Mutating a minibinder against an acylphosphatase

The starting design was a helical minibinder of 75 residues, set against the strands and neighbouring loops of an acylphosphatase from the Patescibacteria group.

Target sequence: MKSVHLIISGQVQGVGFRSWMKHQADILKLTGWVKNRPDGAVEAIVSGQESSVNKLVTVCREGAPGSVVNSLTVASISNKECFSEFF

Starting binder sequence: SRRAERRFARRVLKEFLREVGQPADYFDRENEREIVRKQAEFARREGFARLSREERRRRLLEYLRRALGPLAELQ

Folding the sequences together gives this model.
């Protein structure tokens, strides 16, 4: 089990990024949540198997179709449990 | 199952956000609605109907702490 906090900056709001990320998380069997920040970034907590969390981070660096990811900050966190799905 | 239950769950979520030092609007309305729904599902699954309001509050705060992660650390 690995849990990370993500801050994703760039052209990432209003381009379907959250819906795309929820889809990727579902495929990878990850839980957590994703939200838009007032400063224009996307923020998430992602939890699950370490290899799947690492894969999600990799695809987030590439970004959803139509998005532009300028930076992605990853921080390990102590959360051991999340909801039974990804929001 | 009722508007009152959703209102209670929303109040507990706002209390949780205050306790961890995040603003009341930390989640947008869509995310808030889903979190409120999940609280209600958890309460029904765990049989909260027989619990006092204070016991329900404590259990939901614990649930949110586990489910939403260490938001106090994200400040």
């Amino acid at each position: 089990m690995k849990s990370v906090h993500l801050i994703i900056s760039g052209q990432v709001q209003g381009v379907g990024f959250r819906s795309w990320m929820k889809h990727q998380a579902d495929i990878l069997k990850l839980t957590g949540w994703v939200k838009n920040r007032p400063d224009g970034a996307v923020e998430a907590i992602v939890s699950g198997q370490e290899s799947s969390v690492n894969k999600l981070v990799t695809v987030c660096r590439e970004g959803a179709p139509g998005s532009v990811v300028n930076s992605l900050t990853v921080a390990s966190i102590s959360n051991k449990e999340c909801f039974s799905e990804f929001f | 199952s009722r508007r009152a239950e959703r209102r209670f769950a929303r109040r507990v979520l706002k209390e949780f956000l205050r306790e961890v030092g995040q603003p009341a609007d930390y989640f947008d309305r869509e995310n808030e609605r889903e979190i409120v729904r999940k609280q209600a599902e958890f309460a029904r699954r765990e049989g909260f109907a027989r619990l006092s309001r204070e016991e329900r509050r404590r259990r939901l705060l614990e649930y949110l702490r586990r489910a939403l992660g260490p938001l106090a650390e994200l400040q």

In one binder loop, Y26 and F27 lay against target W33 and K35, while D28 formed a salt bridge with target R18. The binder's second helix reached target V34, E85 and F87. Its third helix and the tail beyond met target W33 as well, along with H5, I77, N79 and F83.

All structures and outcomes here were predicted by a model, and none was measured in an experiment. Each round mutated the best binder so far, called the parent, and was judged against it.

Round 1 made D28->M, replacing the loop aspartate paired with target R18. The variant was less likely to bind, by the model, and could not be placed reliably on the target. Methionine has no charge to offer an arginine, so loss of the salt bridge was the probable cause.

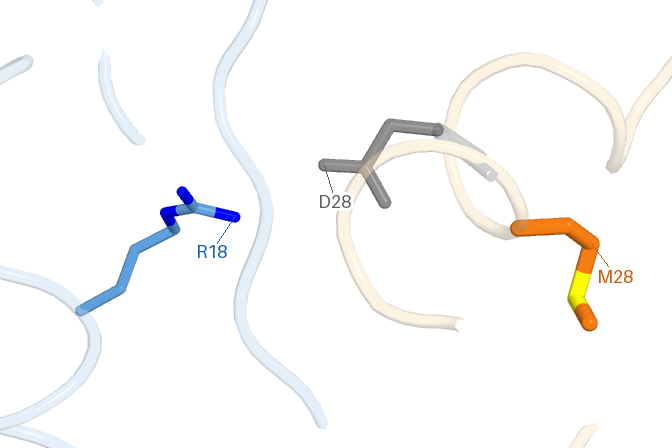
D28->M beside target R18, with the old side chain in gray, the new one in orange and the target in blue. Dashes in these pictures mark polar contacts in a single prediction; the discussion ignores those that don't recur across predictions.

Round 2 tried D28->P/G69->I, changing the same aspartate and a tail glycine that grazed target I45 and N79. The model rated binding less likely and settled on no clear arrangement. Besides removing the charge, these mutations may have restricted the backbone in both loops.

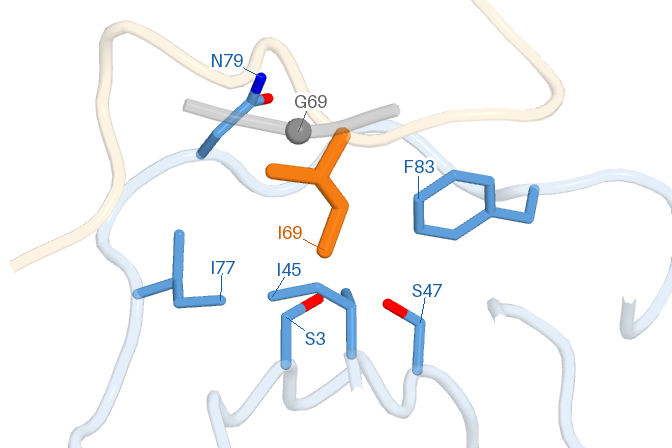
G69->I among target residues including I45, I77, N79 and F83.

In round 3, L71->D changed a tail leucine resting on target W33. Predicted binding became less likely, with no dependable structure for the complex. A short, charged side chain was presumably a poor substitute for leucine against the broad tryptophan ring.

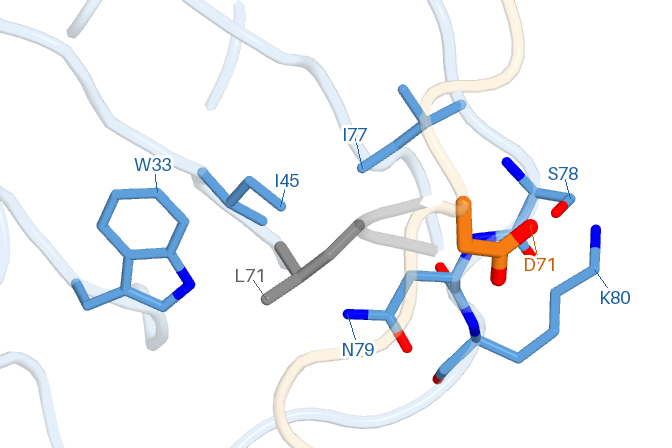
L71->D overlaid on the parent's pose, near target W33, I45 and I77.

Round 4 introduced N31->L/A67->L. N31, in the second helix, had hydrogen-bonded to the backbone of target V34, and A67, in the third, had touched target F83. This variant was more likely to bind, by the model, and became the parent. L31 lay against target W33 and F87, and L67 also met F87. Covering these aromatic rings plausibly outweighed the lost hydrogen bond, though neither leucine was tested alone.

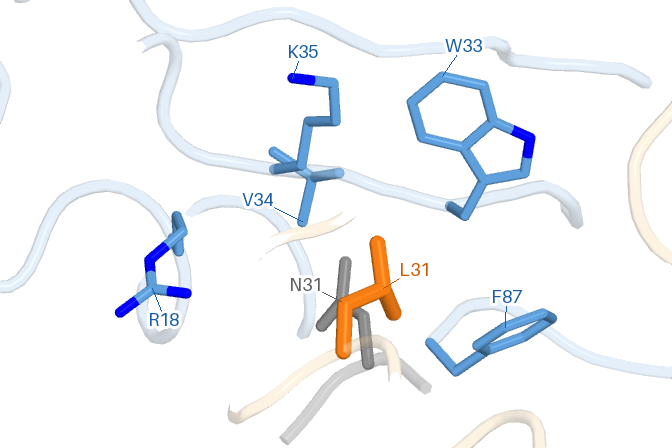
N31->L with target R18, W33, V34, K35 and F87.

Round 5, E30->F/G69->E, altered two residues at the margin: E30 lightly touched target R18, and G69 brushed target N79. The model found binding much less likely and gave no trustworthy pose. Such faint contacts did not explain so large a drop, although a charge near the arginine or a flexible glycine may have mattered.

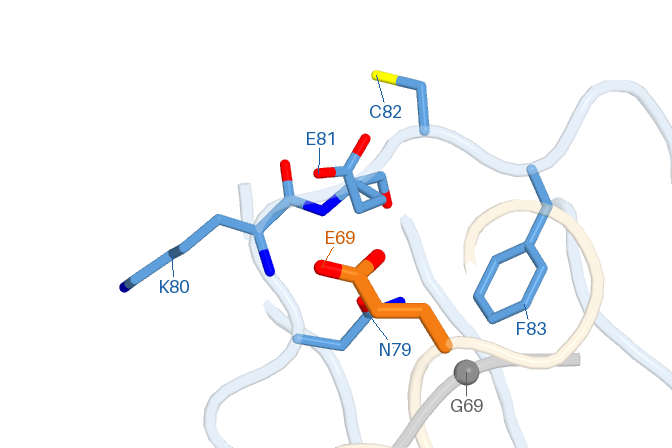
G69->E overlaid on the parent's pose, beside the target stretch from N79 to F83.

Round 6 combined Y26->F/D28->I. Y26 had rested on target W33 and K35, with hydrogen bonds to target K35 and E43, while D28 paired with target R18. Binding was far less likely, by the model, and the binder's position was uncertain. Round 1 made the missing aspartate a suspect, but this pair could not separate its effect from that of the tyrosine hydroxyl.

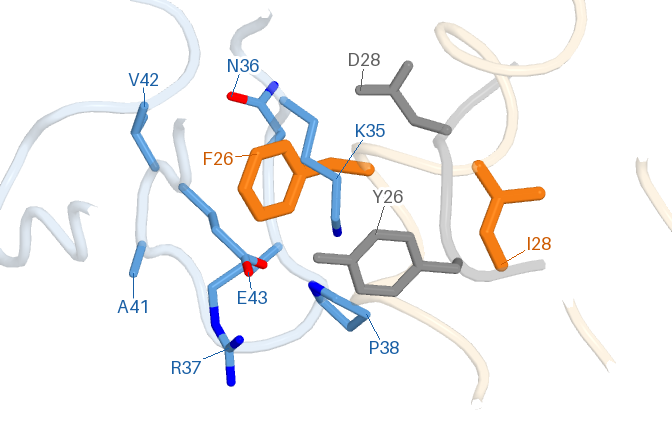
Y26->F/D28->I overlaid on the parent's pose, near target K35, N36 and E43.

In round 7, L31->F/I35->H changed neighbours on the second helix, both touching target F87, with L31 also on target W33. The prediction made binding much less likely and left the interface unresolved. Two rigid rings, one of them polar, may have fitted badly in space that suited aliphatic side chains.

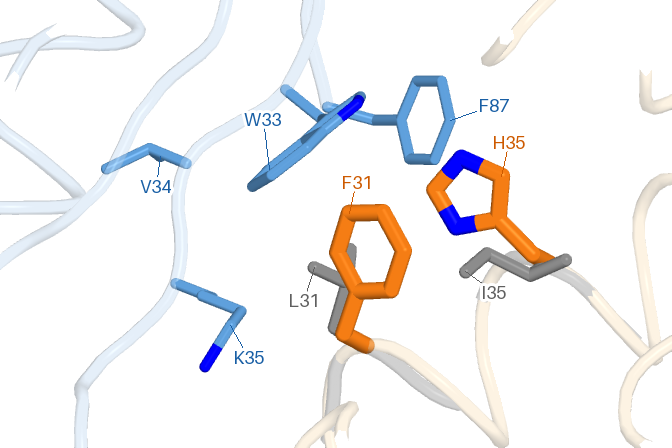
L31->F/I35->H overlaid on the parent's pose, with target W33, V34, K35 and F87.

Round 8 made P70->G/L74->A in the tail, where P70 lay on target I77 and N79, and L74 on target H5. The variant was less likely to bind, by the model. G70 only skimmed target H5 and I45, and A74 target H5 and E43. Binder R66 gained a salt bridge to target E81, and binder L68 reached target F83, but these apparently did not make up for the thinner tail packing.

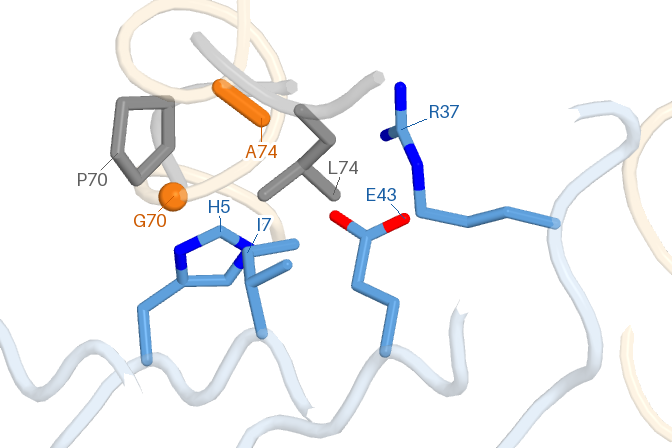
P70->G/L74->A near target H5, I7, R37 and E43, with the parent overlaid on the new pose.

Round 9 tested D28->N/L68->M, changing the partner of target R18 and a leucine whose backbone hydrogen-bonded to target W33. The model judged binding less likely, without a reliable placement. Asparagine keeps roughly the shape of aspartate but lacks its charge, which again suggested a role for the salt bridge, though the methionine may have contributed.

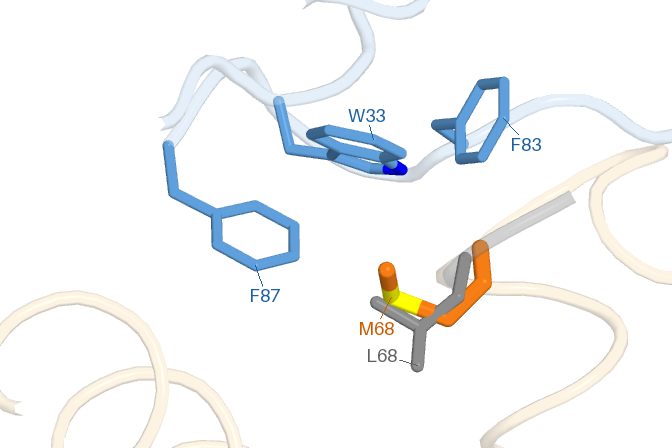
L68->M overlaid on the parent's pose, with target W33, F83 and F87.

Round 10 brought E34->D/G69->A. E34 had touched target F87 while sitting near the like charge of target E85, and G69 had grazed target N79. Binding was predicted to be less likely, and no firm pose emerged. Aspartate is shorter than glutamate and less suited to a helix, while alanine permits fewer backbone shapes than glycine; either could have been responsible.

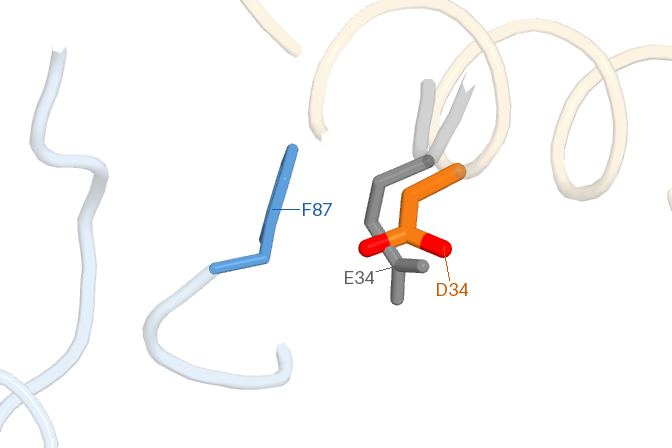
E34->D beside target F87.

Round 11 made L31->I/I35->Y at the two helix positions that shared target F87, the first also contacting target W33. By the model, this variant was less likely to bind, and its contacts could not be assigned with confidence. Branching near the backbone at position 31, or added bulk at 35, may have disturbed the fit.

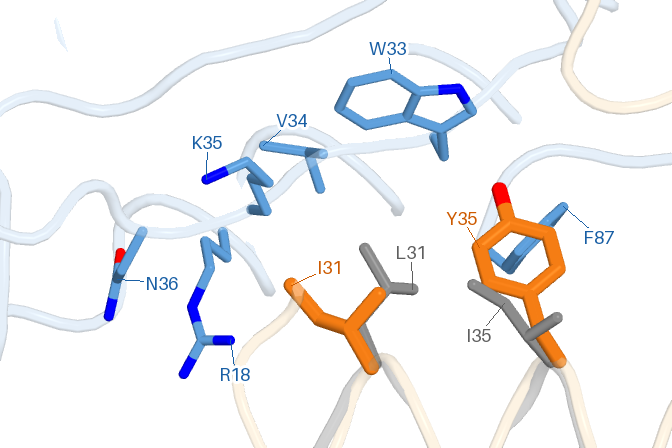
L31->I/I35->Y overlaid on the parent's pose, near target W33, K35 and F87.

Round 12 paired K38->R/L67->A. K38, in the second helix, had formed a salt bridge with target E85, and both residues had touched target F87. The model rated the variant more likely to bind, and both mutations were carried forward. R38 kept the salt bridge, lay along target E85 and F87, and added a hydrogen bond to the backbone of target F86. A67 still reached target F87, though binder E34 largely withdrew from it. Binder D28 and L74 gained packing against target K35 and I45, respectively. Arginine's ability to donate several hydrogen bonds may have helped, but so may the return to alanine.

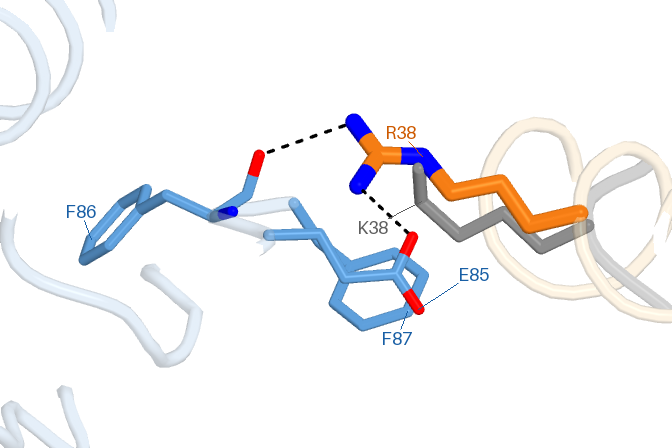
K38->R with target E85, F86 and F87.

In round 13, F27->I/E30->M replaced a loop ring lying on target W33 and K35 and a glutamate that by now formed a salt bridge with target R18. Binding became far less likely, by the model. I27 only brushed target K35, and M30 leaned on target R18 without pairing with its charge. Binder L68 lost its backbone hydrogen bond to target W33, and R38 came near the like charge of target K22, although P70 gained contact with target F83. Losing aromatic packing and a charge pair together probably unsettled the wider interface.

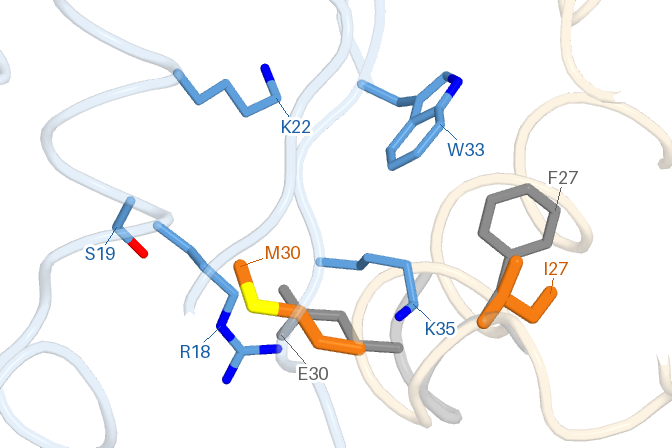
F27->I/E30->M with target R18, K22, W33 and K35.

Round 14 put E73->S/L74->S into the tail. E73 had hydrogen-bonded to target S78, and L74 had covered target H5 and I45. The model considered binding much less likely and could not seat the binder convincingly. Serine was perhaps too short to keep the hydrogen bond, or too small and polar to replace leucine.

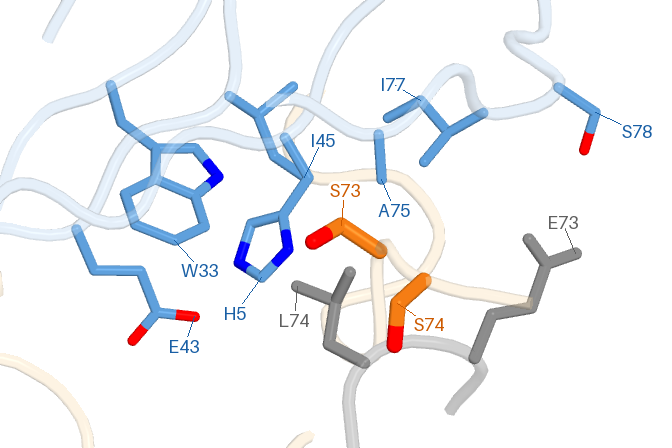
E73->S/L74->S overlaid on the parent's pose, near target H5, I45 and S78.

Round 15 made the single mutation R38->Q, at the arginine engaging target E85, F86 and F87. The result was less likely to bind, by the model. Q38 touched target F83 and F87 and hydrogen-bonded to target S84, but the salt bridge was gone. Binder E34 returned to target F87, close to the like charge of target E85, while binder F27 and D28 lost their packing on target K35. A positive charge at position 38 thus seemed more useful than neutral hydrogen bonds.

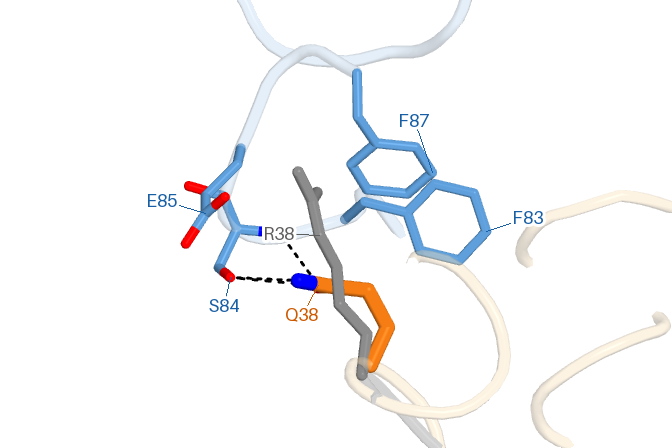
R38->Q with target F83, S84, E85 and F87, and the parent overlaid on the new pose.

Round 16 tried F27->Q/L74->M, changing the ring on target W33 and K35 and the leucine on target H5 and I45. The model put binding as far less likely, with no well-defined complex. Since methionine remains hydrophobic, losing the ring looked the likelier cause, but the two effects were not separated.

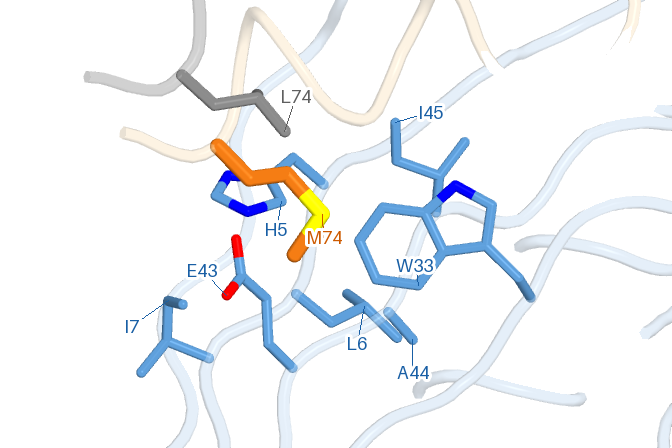
L74->M overlaid on the parent's pose, near target H5, W33 and I45.

Round 17 introduced D28->R/E34->Q. In this parent, D28 paired with target R18, touched target K35 and hydrogen-bonded to the backbone of target N36, whereas E34 scarcely reached target F87. The variant was much less likely to bind, by the model, and its pose was uncertain. An arginine beside the target's arginine and lysine probably turned attraction into repulsion.

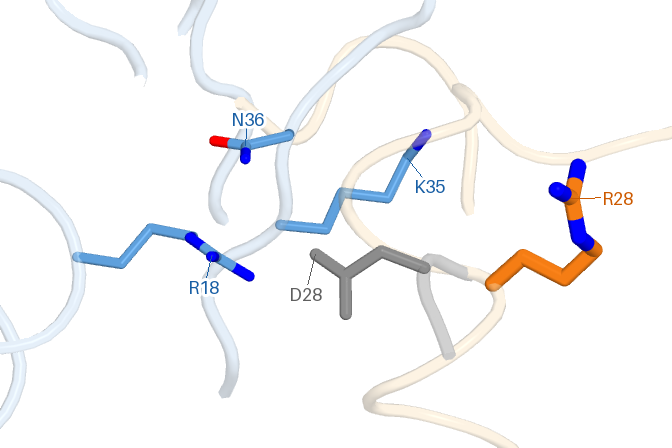
D28->R overlaid on the parent's pose, with target R18, K35 and N36.

Round 18 made Y26->F alone, removing the hydroxyl that bonded to target E43 from a ring lying on target W33 and K35. The model found this variant more likely to bind, and it became the parent. F26 kept the ring contacts and its backbone hydrogen bond to target K35. Binder E73 gained packing on target S78 and a hydrogen bond to its backbone, while F27 lost contact with target K35. The local contacts did not clearly explain the gain, but the hydroxyl appeared dispensable. That pointed to D28->I as the trouble in round 6, although the parents differed.

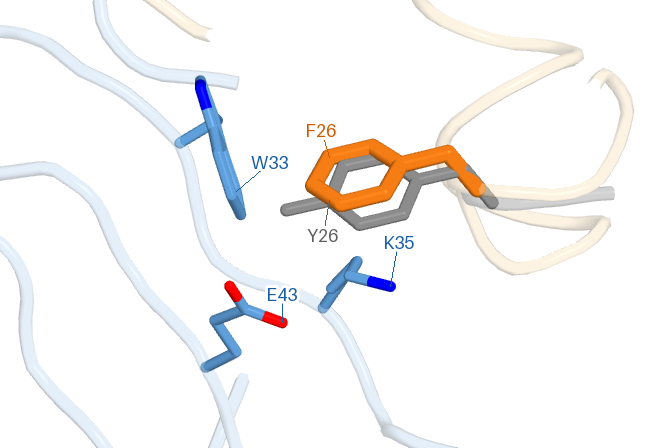
Y26->F with target W33, K35 and E43.

The round 18 design was the best overall. It differed from the start by Y26->F/N31->L/K38->R, position 67 having returned to alanine. By the model, it was far more likely to bind than the starting design, and its interface was predicted with confidence.

Final binder sequence: SRRAERRFARRVLKEFLREVGQPADFFDRELEREIVRRQAEFARREGFARLSREERRRRLLEYLRRALGPLAELQ

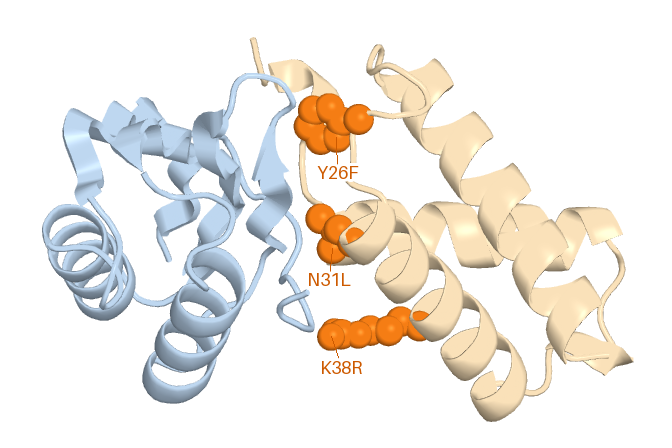
The whole final complex, with the target in pale blue, the binder in pale orange and the side chains that differ from the start as orange spheres.

The predictions favored a binder that covered target W33 and F87 with nonpolar side chains: phenylalanines at 26 and 27, leucines at 31, 68 and 71, and isoleucine at 35, with alanine sufficient at 67. Around this patch they favored complementary charges, with D28 and E30 facing target R18, and R38 reaching target E85 and the backbone of target F86. In the tail they favored keeping G69, with P70 on target I77, E73 bonded to target S78, and L74 over target H5 and I45.

Single mutations gave the clearest predicted warnings, against removing the charge at 28 or 38 and against putting an acid at 71. Paired mutations argued, less specifically, against rings at 31 and 35, replacing G69, shrinking the tail's side chains, and giving up the aromatic ring at 27.